# Mutating a helical minibinder against a YmaF family protein

The target was a YmaF family protein from Sporomusaceae, possibly a single domain of it: MSVEEDRKKKKGSPTSPERDSRNHNHTFLAMTDVAKCHQHNIVGTTSPAIYADNTHVHKINVRTSYDPKDGAAHWHLVDVTTGPAIEVPGDEHTHYFFGETSYDVGHRHCFDNITASVPDLDEDDDDC

The starting design was a 64-residue minibinder: SSDAAAKRALELLNKIQDRMAKRFEKNLAALAAGGDDDDIETLAEVYKRQMRPLRRILSKFRRQ

Modelled complex:
């Protein structure tokens, strides 16, 4: 009788039970188009992966860079979901994203780009 | 197949590269009309940074 199994709360530890759901983020940077004689930059880190239908997407939910230029200093909100993973050489992937900012101060902006890829062989620890 | 997916990815990435260059040129022209050289220099730096992931990936396609 494996009563011991029943009582083994697994101590906790340790384990990652499943590695197939390891999560990740991407950095991103995009400039918007010009509207009202200015543009904004969109920079940040996506949400963790959101899996559906044998692929995944990420949320991008940030404020744009601040524009002080027109006497009505402002930013816009960005709330978009990326497209599905795009496989690229070297066991990496990226995501396309696009949209319009919120409408603020009488205008909005369009943007698109890809995220940074998740590099499989980079020595990120060597940057220090 | 995987070759077809790679070809579609490459086509999309090339279109994005072209669109980003055109957006940079339009933004540059709009800021030049405003006459502030510091804004122009900053825009060029942001453009280089935003293009870096794309250029890295495209170079990997050429090596494969």
């Amino acid at each position: 009788m494996s009563v011991e199994e029943d009582r083994k709360k697994k101590k906790g530890s340790p384990t990652s039970p499943e590695r197939d759901s390891r999560n990740h983020n991407h950095t991103f940077l995009a400039m918007t188009d010009v509207a009202k004689c200015h543009q904004h930059n969109i920079v940040g880190t996506t949400s963790p992966a959101i899996y559906a239908d044998n692929t995944h997407v990420h949320k991008i939910n940030v404020r744009t860079s601040y524009d002080p230029k027109d006497g009505a200093a402002h930013w816009h909100l960005v709330d978009v979901t990326t497209g599905p993973a795009i496989e690229v050489p070297g066991d990496e992937h990226t995501h396309y994203f696009f949209g319009e900012t919120s409408y603020d101060v009488g205008h909005r902006h369009c943007f698109d780009n890809i995220t940074a890829s998740v590099p499989d062989l980079d020595e990120d620890d060597d940057d220090c | 197949s995987s070759d077809a997916a790679a070809k579609r990815a490459l086509e999309l990435l090339n279109k994005i590269q072209d669109r980003m260059a055109k957006r940079f040129e339009k933004n540059l022209a709009a800021l030049a009309a405003g006459g502030d050289d510091d804004d122009i220099e900053t825009l060029a730096e942001v453009y280089k940074r935003q293009m870096r992931p794309l250029r890295r990936i495209l170079s990997k396609f050429r090596r494969q």

The site lay across the target's strands and adjoining loops. Its Met31, Val34, Ile86, Val88, Pro89, Tyr96 and Ile114 offered nonpolar surface, while Glu92 and Asp112 supplied negative charge. The binder presented two helices to it. Nothing was measured experimentally: all structures and binding effects are computational predictions.

Each candidate was a set of binder mutations made on the running best, initially the starting design. Mutations carried forward only when their candidate took that place.

## Candidate 1

Relative to the running best, a binder with isoleucine in place of Val46, valine in place of Arg56 and asparagine in place of Gln64 was predicted to bind worse. The contacts did not explain why. Ile46 still lay against the target's Met31 and Asn41, Asn64 still met its Pro89, and position 56 stayed out of the interface.

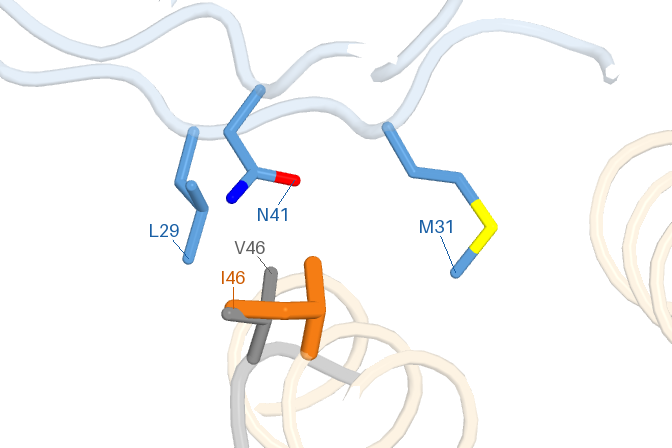
Isoleucine (orange) in place of the binder's Val46 (gray), with the target's Leu29, Met31 and Asn41 (blue). The close-ups each come from a single predicted structure, whose polar contacts are dashed; the discussion ignores those that don't recur across predictions.

## Candidate 2

Given glutamate in place of Leu13 and phenylalanine in place of Arg23, the model expected greatly diminished binding. No reliable complex emerged. Leu13 had covered the target's Ile114, and Arg23 had formed a salt bridge with its Asp112. Adding charge at a nonpolar contact and removing it from an ion pair could each have been costly.

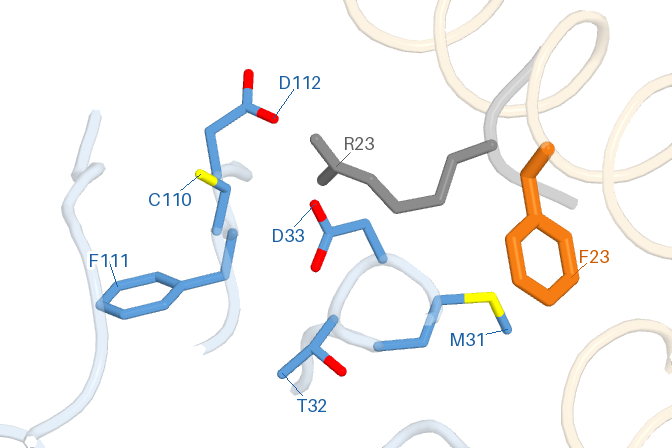
Phenylalanine in place of Arg23, overlaid on the earlier pose near the target's Met31, Phe111 and Asp112.

## Candidate 3

Putting in tyrosine in place of Arg23, lysine in place of Gln50 and tryptophan in place of Pro53 made predicted affinity fall sharply. Tyr23 reached the target's Met31, Thr32 and Asp33 but could not supply the salt bridge. Lys50 traded a hydrogen bond to the target's Met31 backbone for others nearby, and Trp53 spread over its Ile114 to Ala116. The new contacts apparently did not make up for the old.

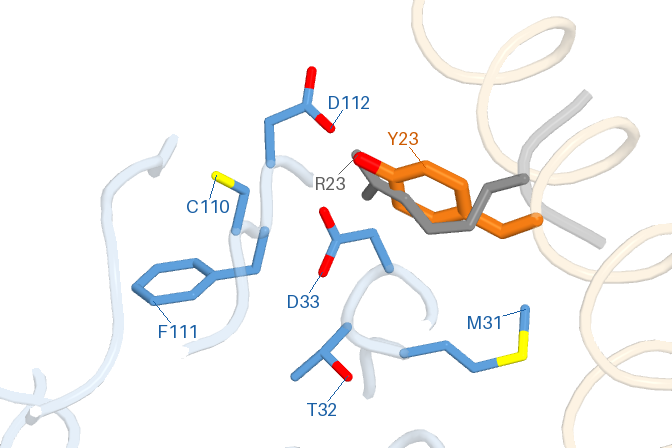
Tyrosine in place of Arg23, with the target's Met31, Thr32, Asp33 and Asp112.

## Candidate 4

With asparagine in place of Ala30 and phenylalanine in place of Ile57, the target was engaged far worse in the model. Asn30 only grazed the target's Val34, where alanine had rested. Phe57 touched more of the surface around the target's Val88 and Thr94, yet the binder's Gln50 stopped packing against Met31. The bulky ring may have disturbed how the second helix sat.

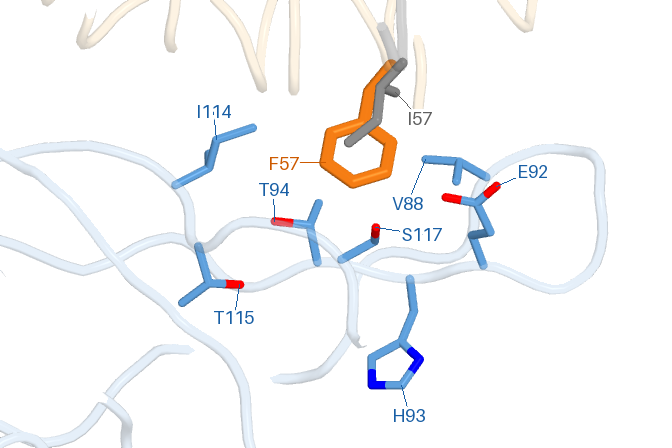
Phenylalanine in place of Ile57, among the target's Val88, Glu92, Thr94 and Ile114.

## Candidate 5

Relative to the running best, valine in place of Arg19, glutamine in place of Leu43 and tryptophan in place of Gln50 gave much weaker predicted binding. The binder shifted on the site. Val19 gave up arginine's salt bridge to the target's Asp112, and Gln43 left the target's Met31 and Gln39 for Val34. Trp50 kept the backbone hydrogen bonds, though its size may have contributed to the shift.

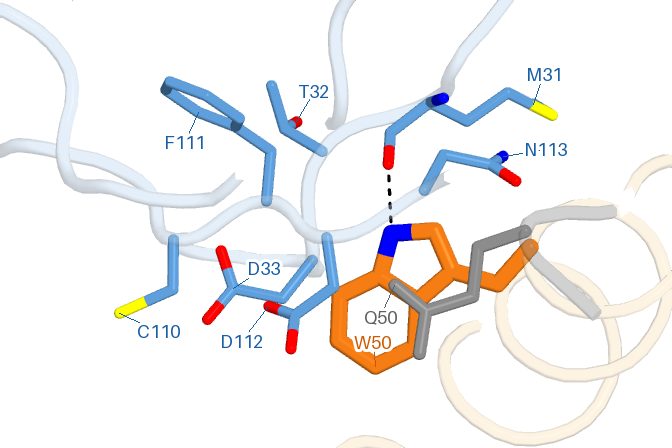
Tryptophan in place of Gln50 near the target's Met31, Asp33 and Asn113, with the old binder overlaid on the new pose.

## Candidate 6

Given serine in place of Leu43 and leucine in place of Lys60, the model expected severely diminished binding. It could not place the binder with confidence. Leu43 had touched the target's Met31 and Gln39, while Lys60 had lain along its Pro89 and paired with Glu92. Leucine cannot form that salt bridge, a plausible cost, but the two mutations were not separated.

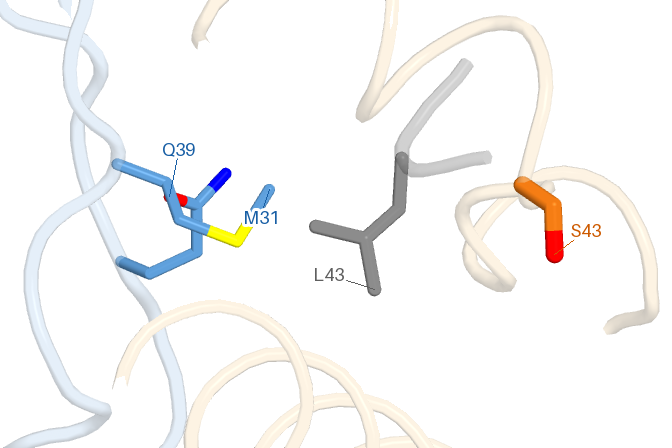
Serine in place of Leu43, overlaid on the earlier pose beside the target's Met31 and Gln39.

## Candidate 7

When the binder received alanine in place of Arg19, glutamate in place of Asp39 and histidine in place of Ile57, predicted affinity dropped steeply. The salt bridges from positions 19 and 39 to the target's Asp112 and Lys69, respectively, disappeared. His57 kept the target's Val88 but lost Thr94 and Ser117, suggesting that a flat, polar ring fitted less well than isoleucine.

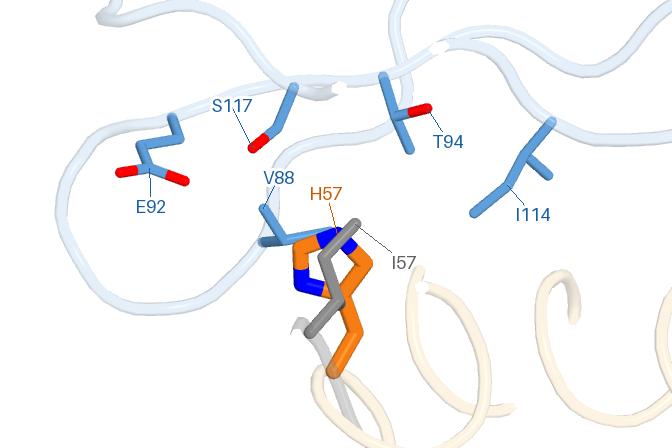
Histidine in place of Ile57, with the target's Val88, Thr94 and Ser117.

## Candidate 8

With aspartate in place of Leu13 and glutamate in place of Asp39, the modelled engagement was far poorer. The binder found no dependable position. As in candidate 2, an acid replaced the leucine against the target's Ile114, where shielding a charge from water would be expensive. Lengthening Asp39 may also have spoiled its pairing with the target's Lys69.

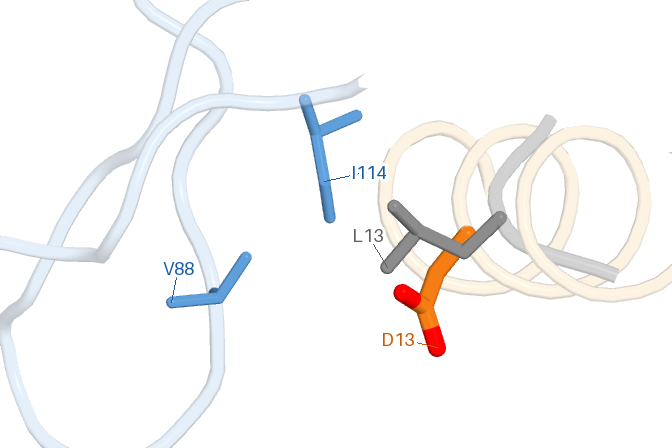
Aspartate in place of Leu13, near the target's Val88 and Ile114.

## Candidate 9

Relative to the running best, a design with valine in place of Arg23, phenylalanine in place of Tyr47 and glutamate in place of Gln50 was predicted to bind far worse. Its placement was too uncertain to yield contacts. All three original residues had touched the target's Met31. Valine, lacking the reach and charge to pair with the target's Asp112, was the most drastic change and the likeliest cause.

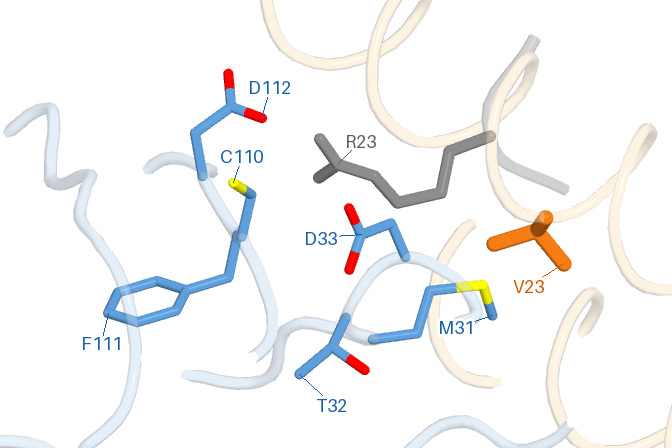
Valine in place of Arg23, overlaid on the earlier pose near the target's Met31, Asp33 and Asp112.

## Candidate 10

Given alanine in place of Ile16, serine in place of Leu54 and tryptophan in place of Phe61, the model expected much poorer binding. No convincing complex formed. The first two mutations stripped nonpolar bulk from against the target's Tyr96 and Ile114, and the third added bulk at its Val88 and Pro89. Gaps, crowding or both could have been responsible.

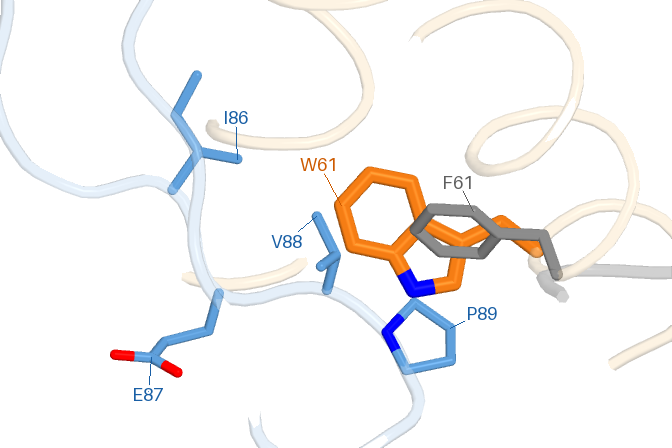
Tryptophan in place of Phe61, beside the target's Ile86, Val88 and Pro89.

## Candidate 11

Introducing proline in place of Gln50 and isoleucine in place of Leu54 lowered predicted affinity greatly. Ile54 still met the target's Ile114. Pro50 lost the hydrogen bond to the target's Met31 backbone, and the binder's Leu43 came away from that residue and Gln39. Proline cannot donate a hydrogen bond and may also have bent the helix.

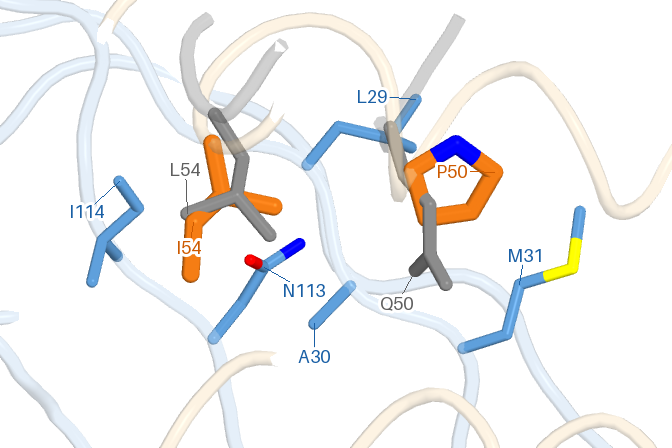
Proline in place of Gln50 and isoleucine in place of Leu54, with the target's Leu29, Met31, Asn113 and Ile114.

## Candidate 12

With valine in place of Ile16, alanine in place of Arg19 and glutamate in place of Gln64, the target was predicted to be engaged far worse. Val16 kept the target's Tyr96 and added Asn113 and Ile114, while Glu64 left its Pro89. Ala19 hardly reached the target's Asp112, again pointing to the lost salt bridge as a likely cost.

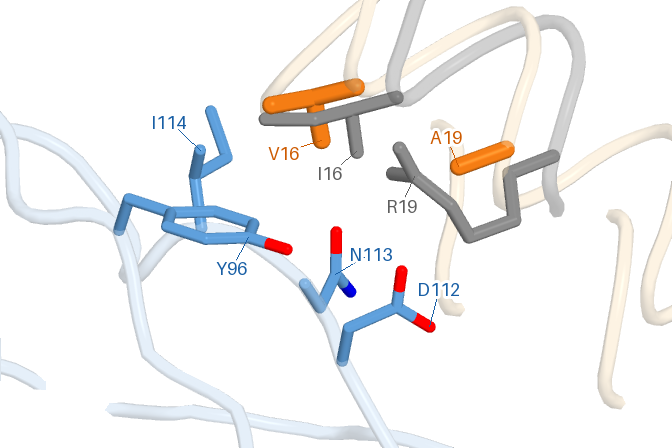
Valine in place of Ile16 and alanine in place of Arg19, with the target's Tyr96, Asp112 and Ile114.

## Candidate 13

Relative to the running best, phenylalanine in place of Leu12 and asparagine in place of Thr42 gave better predicted binding. Leu12 had only brushed the target's Ile86, whereas Phe12 lay against both Ile86 and Tyr96. Asn42 made just a glancing contact with the target's Asn41. The ring covering spare nonpolar surface was the likelier explanation, though it was not tested alone. This candidate became the running best.

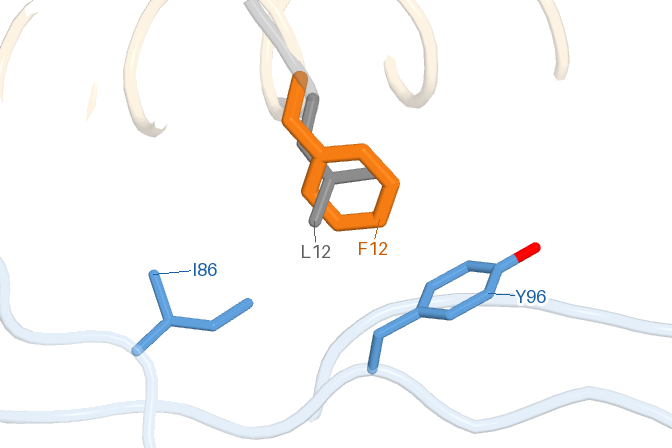
Phenylalanine in place of Leu12, with the target's Ile86 and Tyr96.

## Candidate 14

Given proline in place of Phe12, asparagine in place of Arg23 and leucine in place of Val46, the model expected sharply diminished binding. Pro12 abandoned the target's Ile86 and Tyr96 and may have strained the first helix. Asn23 touched the target's Asp33 but lost the Asp112 salt bridge. Leu46 added contact with the target's Leu29, apparently too little to compensate.

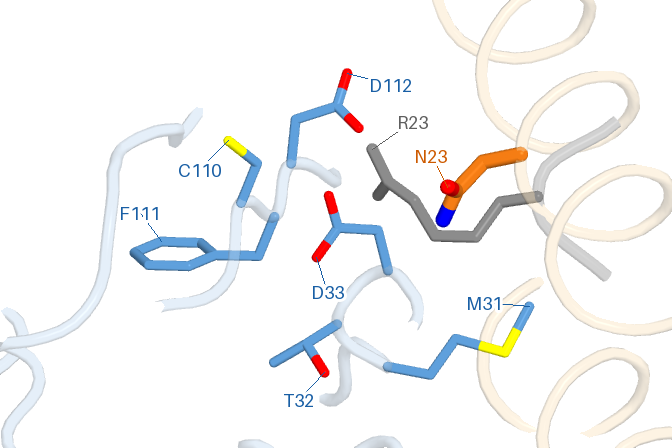
Asparagine in place of Arg23, near the target's Met31, Asp33 and Asp112.

## Candidate 15

When the binder took tyrosine in place of Arg19, methionine in place of Arg49 and glutamate in place of Gln64, predicted affinity fell. Positions 49 and 64 had little contact before or after in this background. Tyr19 made no lasting contact where arginine had paired with the target's Asp112, the most probable source of the decline.

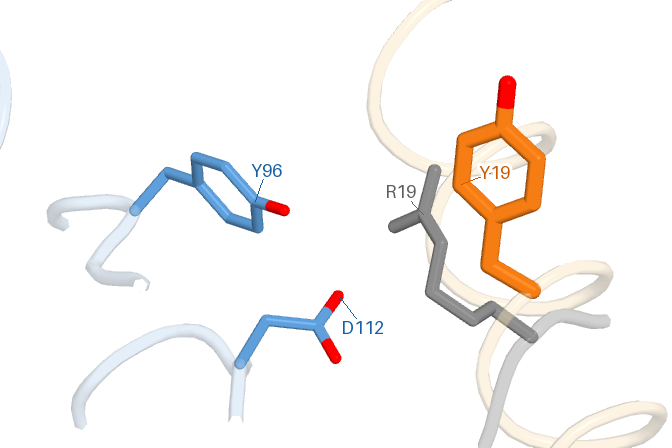
Tyrosine in place of Arg19, with the target's Tyr96 and Asp112.

## Candidate 16

With serine in place of Asn27, leucine in place of Arg49 and leucine in place of Gln64, the modelled engagement was about as good as the running best's. Ser27 lost asparagine's hydrogen bonds to the backbone of the target's Thr32 and Val34. Leu49 merely skimmed the target's Leu29, and Leu64 settled against its Pro89. Either the hydrogen bonds mattered little or the other changes offset them. The running best stayed.

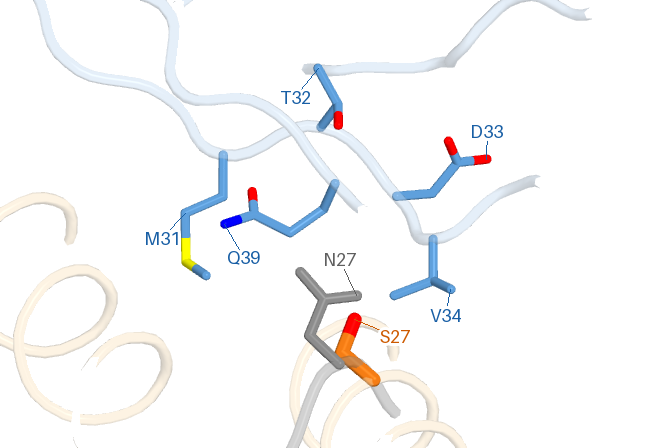
Serine in place of Asn27, beside the target's Thr32, Asp33 and Val34.

## Candidate 17

Relative to the running best, a design with arginine in place of Ala5, serine in place of Leu43 and glutamate in place of Gln50 was predicted to bind better. Arg5 stayed clear of the target. Ser43 exchanged leucine's packing for a hydrogen bond to the target's Gln39, and Glu50 preserved glutamine's contacts with its Leu29, Met31 and Asn113. The binder's Arg23 gained a hydrogen bond to the Asp112 backbone, and its Leu31 reached the target's Val34.

No single mutation could be credited. Ser43 and Glu50 had appeared in candidates 6 and 9, so those losses probably arose from their companion mutations or the different background. All three mutations were kept.

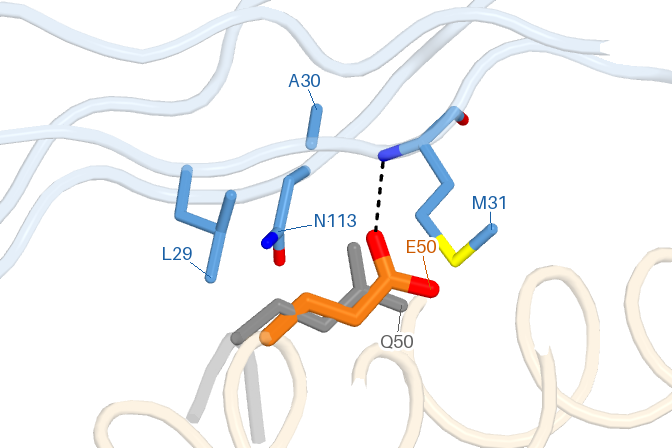
Glutamate in place of Gln50, with the target's Leu29, Ala30, Met31 and Asn113.

## The resulting design

Candidate 17 was the overall best, with a confidently modelled interface and better predicted binding than the start. It carried the new residues Arg5, Phe12, Asn42, Ser43 and Glu50.

Its sequence was: SSDARAKRALEFLNKIQDRMAKRFEKNLAALAAGGDDDDIENSAEVYKREMRPLRRILSKFRRQ

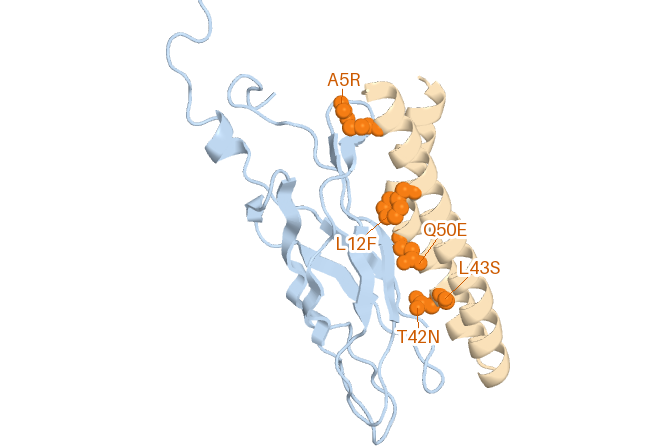
The final complex, with the target pale blue, the binder pale orange and side chains that differ from the start as orange spheres.

## What this target wants from a binder

Mutations always came in groups, so these preferences are inferences. The predictions favored arginine at binder positions 19 and 23, paired with the target's Asp112. Every candidate that replaced either was predicted to bind worse. Lys60, opposite the target's Glu92, also looked worth keeping, on thinner evidence.

They favored nonpolar cover over the target's hydrophobic patch: Phe12 on Ile86 and Tyr96, Ile16 on Tyr96, Leu13 and Leu54 on Ile114, and Ile57 and Phe61 around Val88. Near the target's Met31, they suited glutamine or glutamate at binder position 50, hydrogen bonded to the backbone, and accepted a small polar serine at 43 facing the target's Gln39.

The predictions argued against acids at binder position 13, rings at 57, proline at 12 or 50, and lysine or tryptophan at 50. Extra contacts did not by themselves signal an improvement: the favored designs added them while keeping the Asp112 salt bridges and the existing cover of the hydrophobic patch.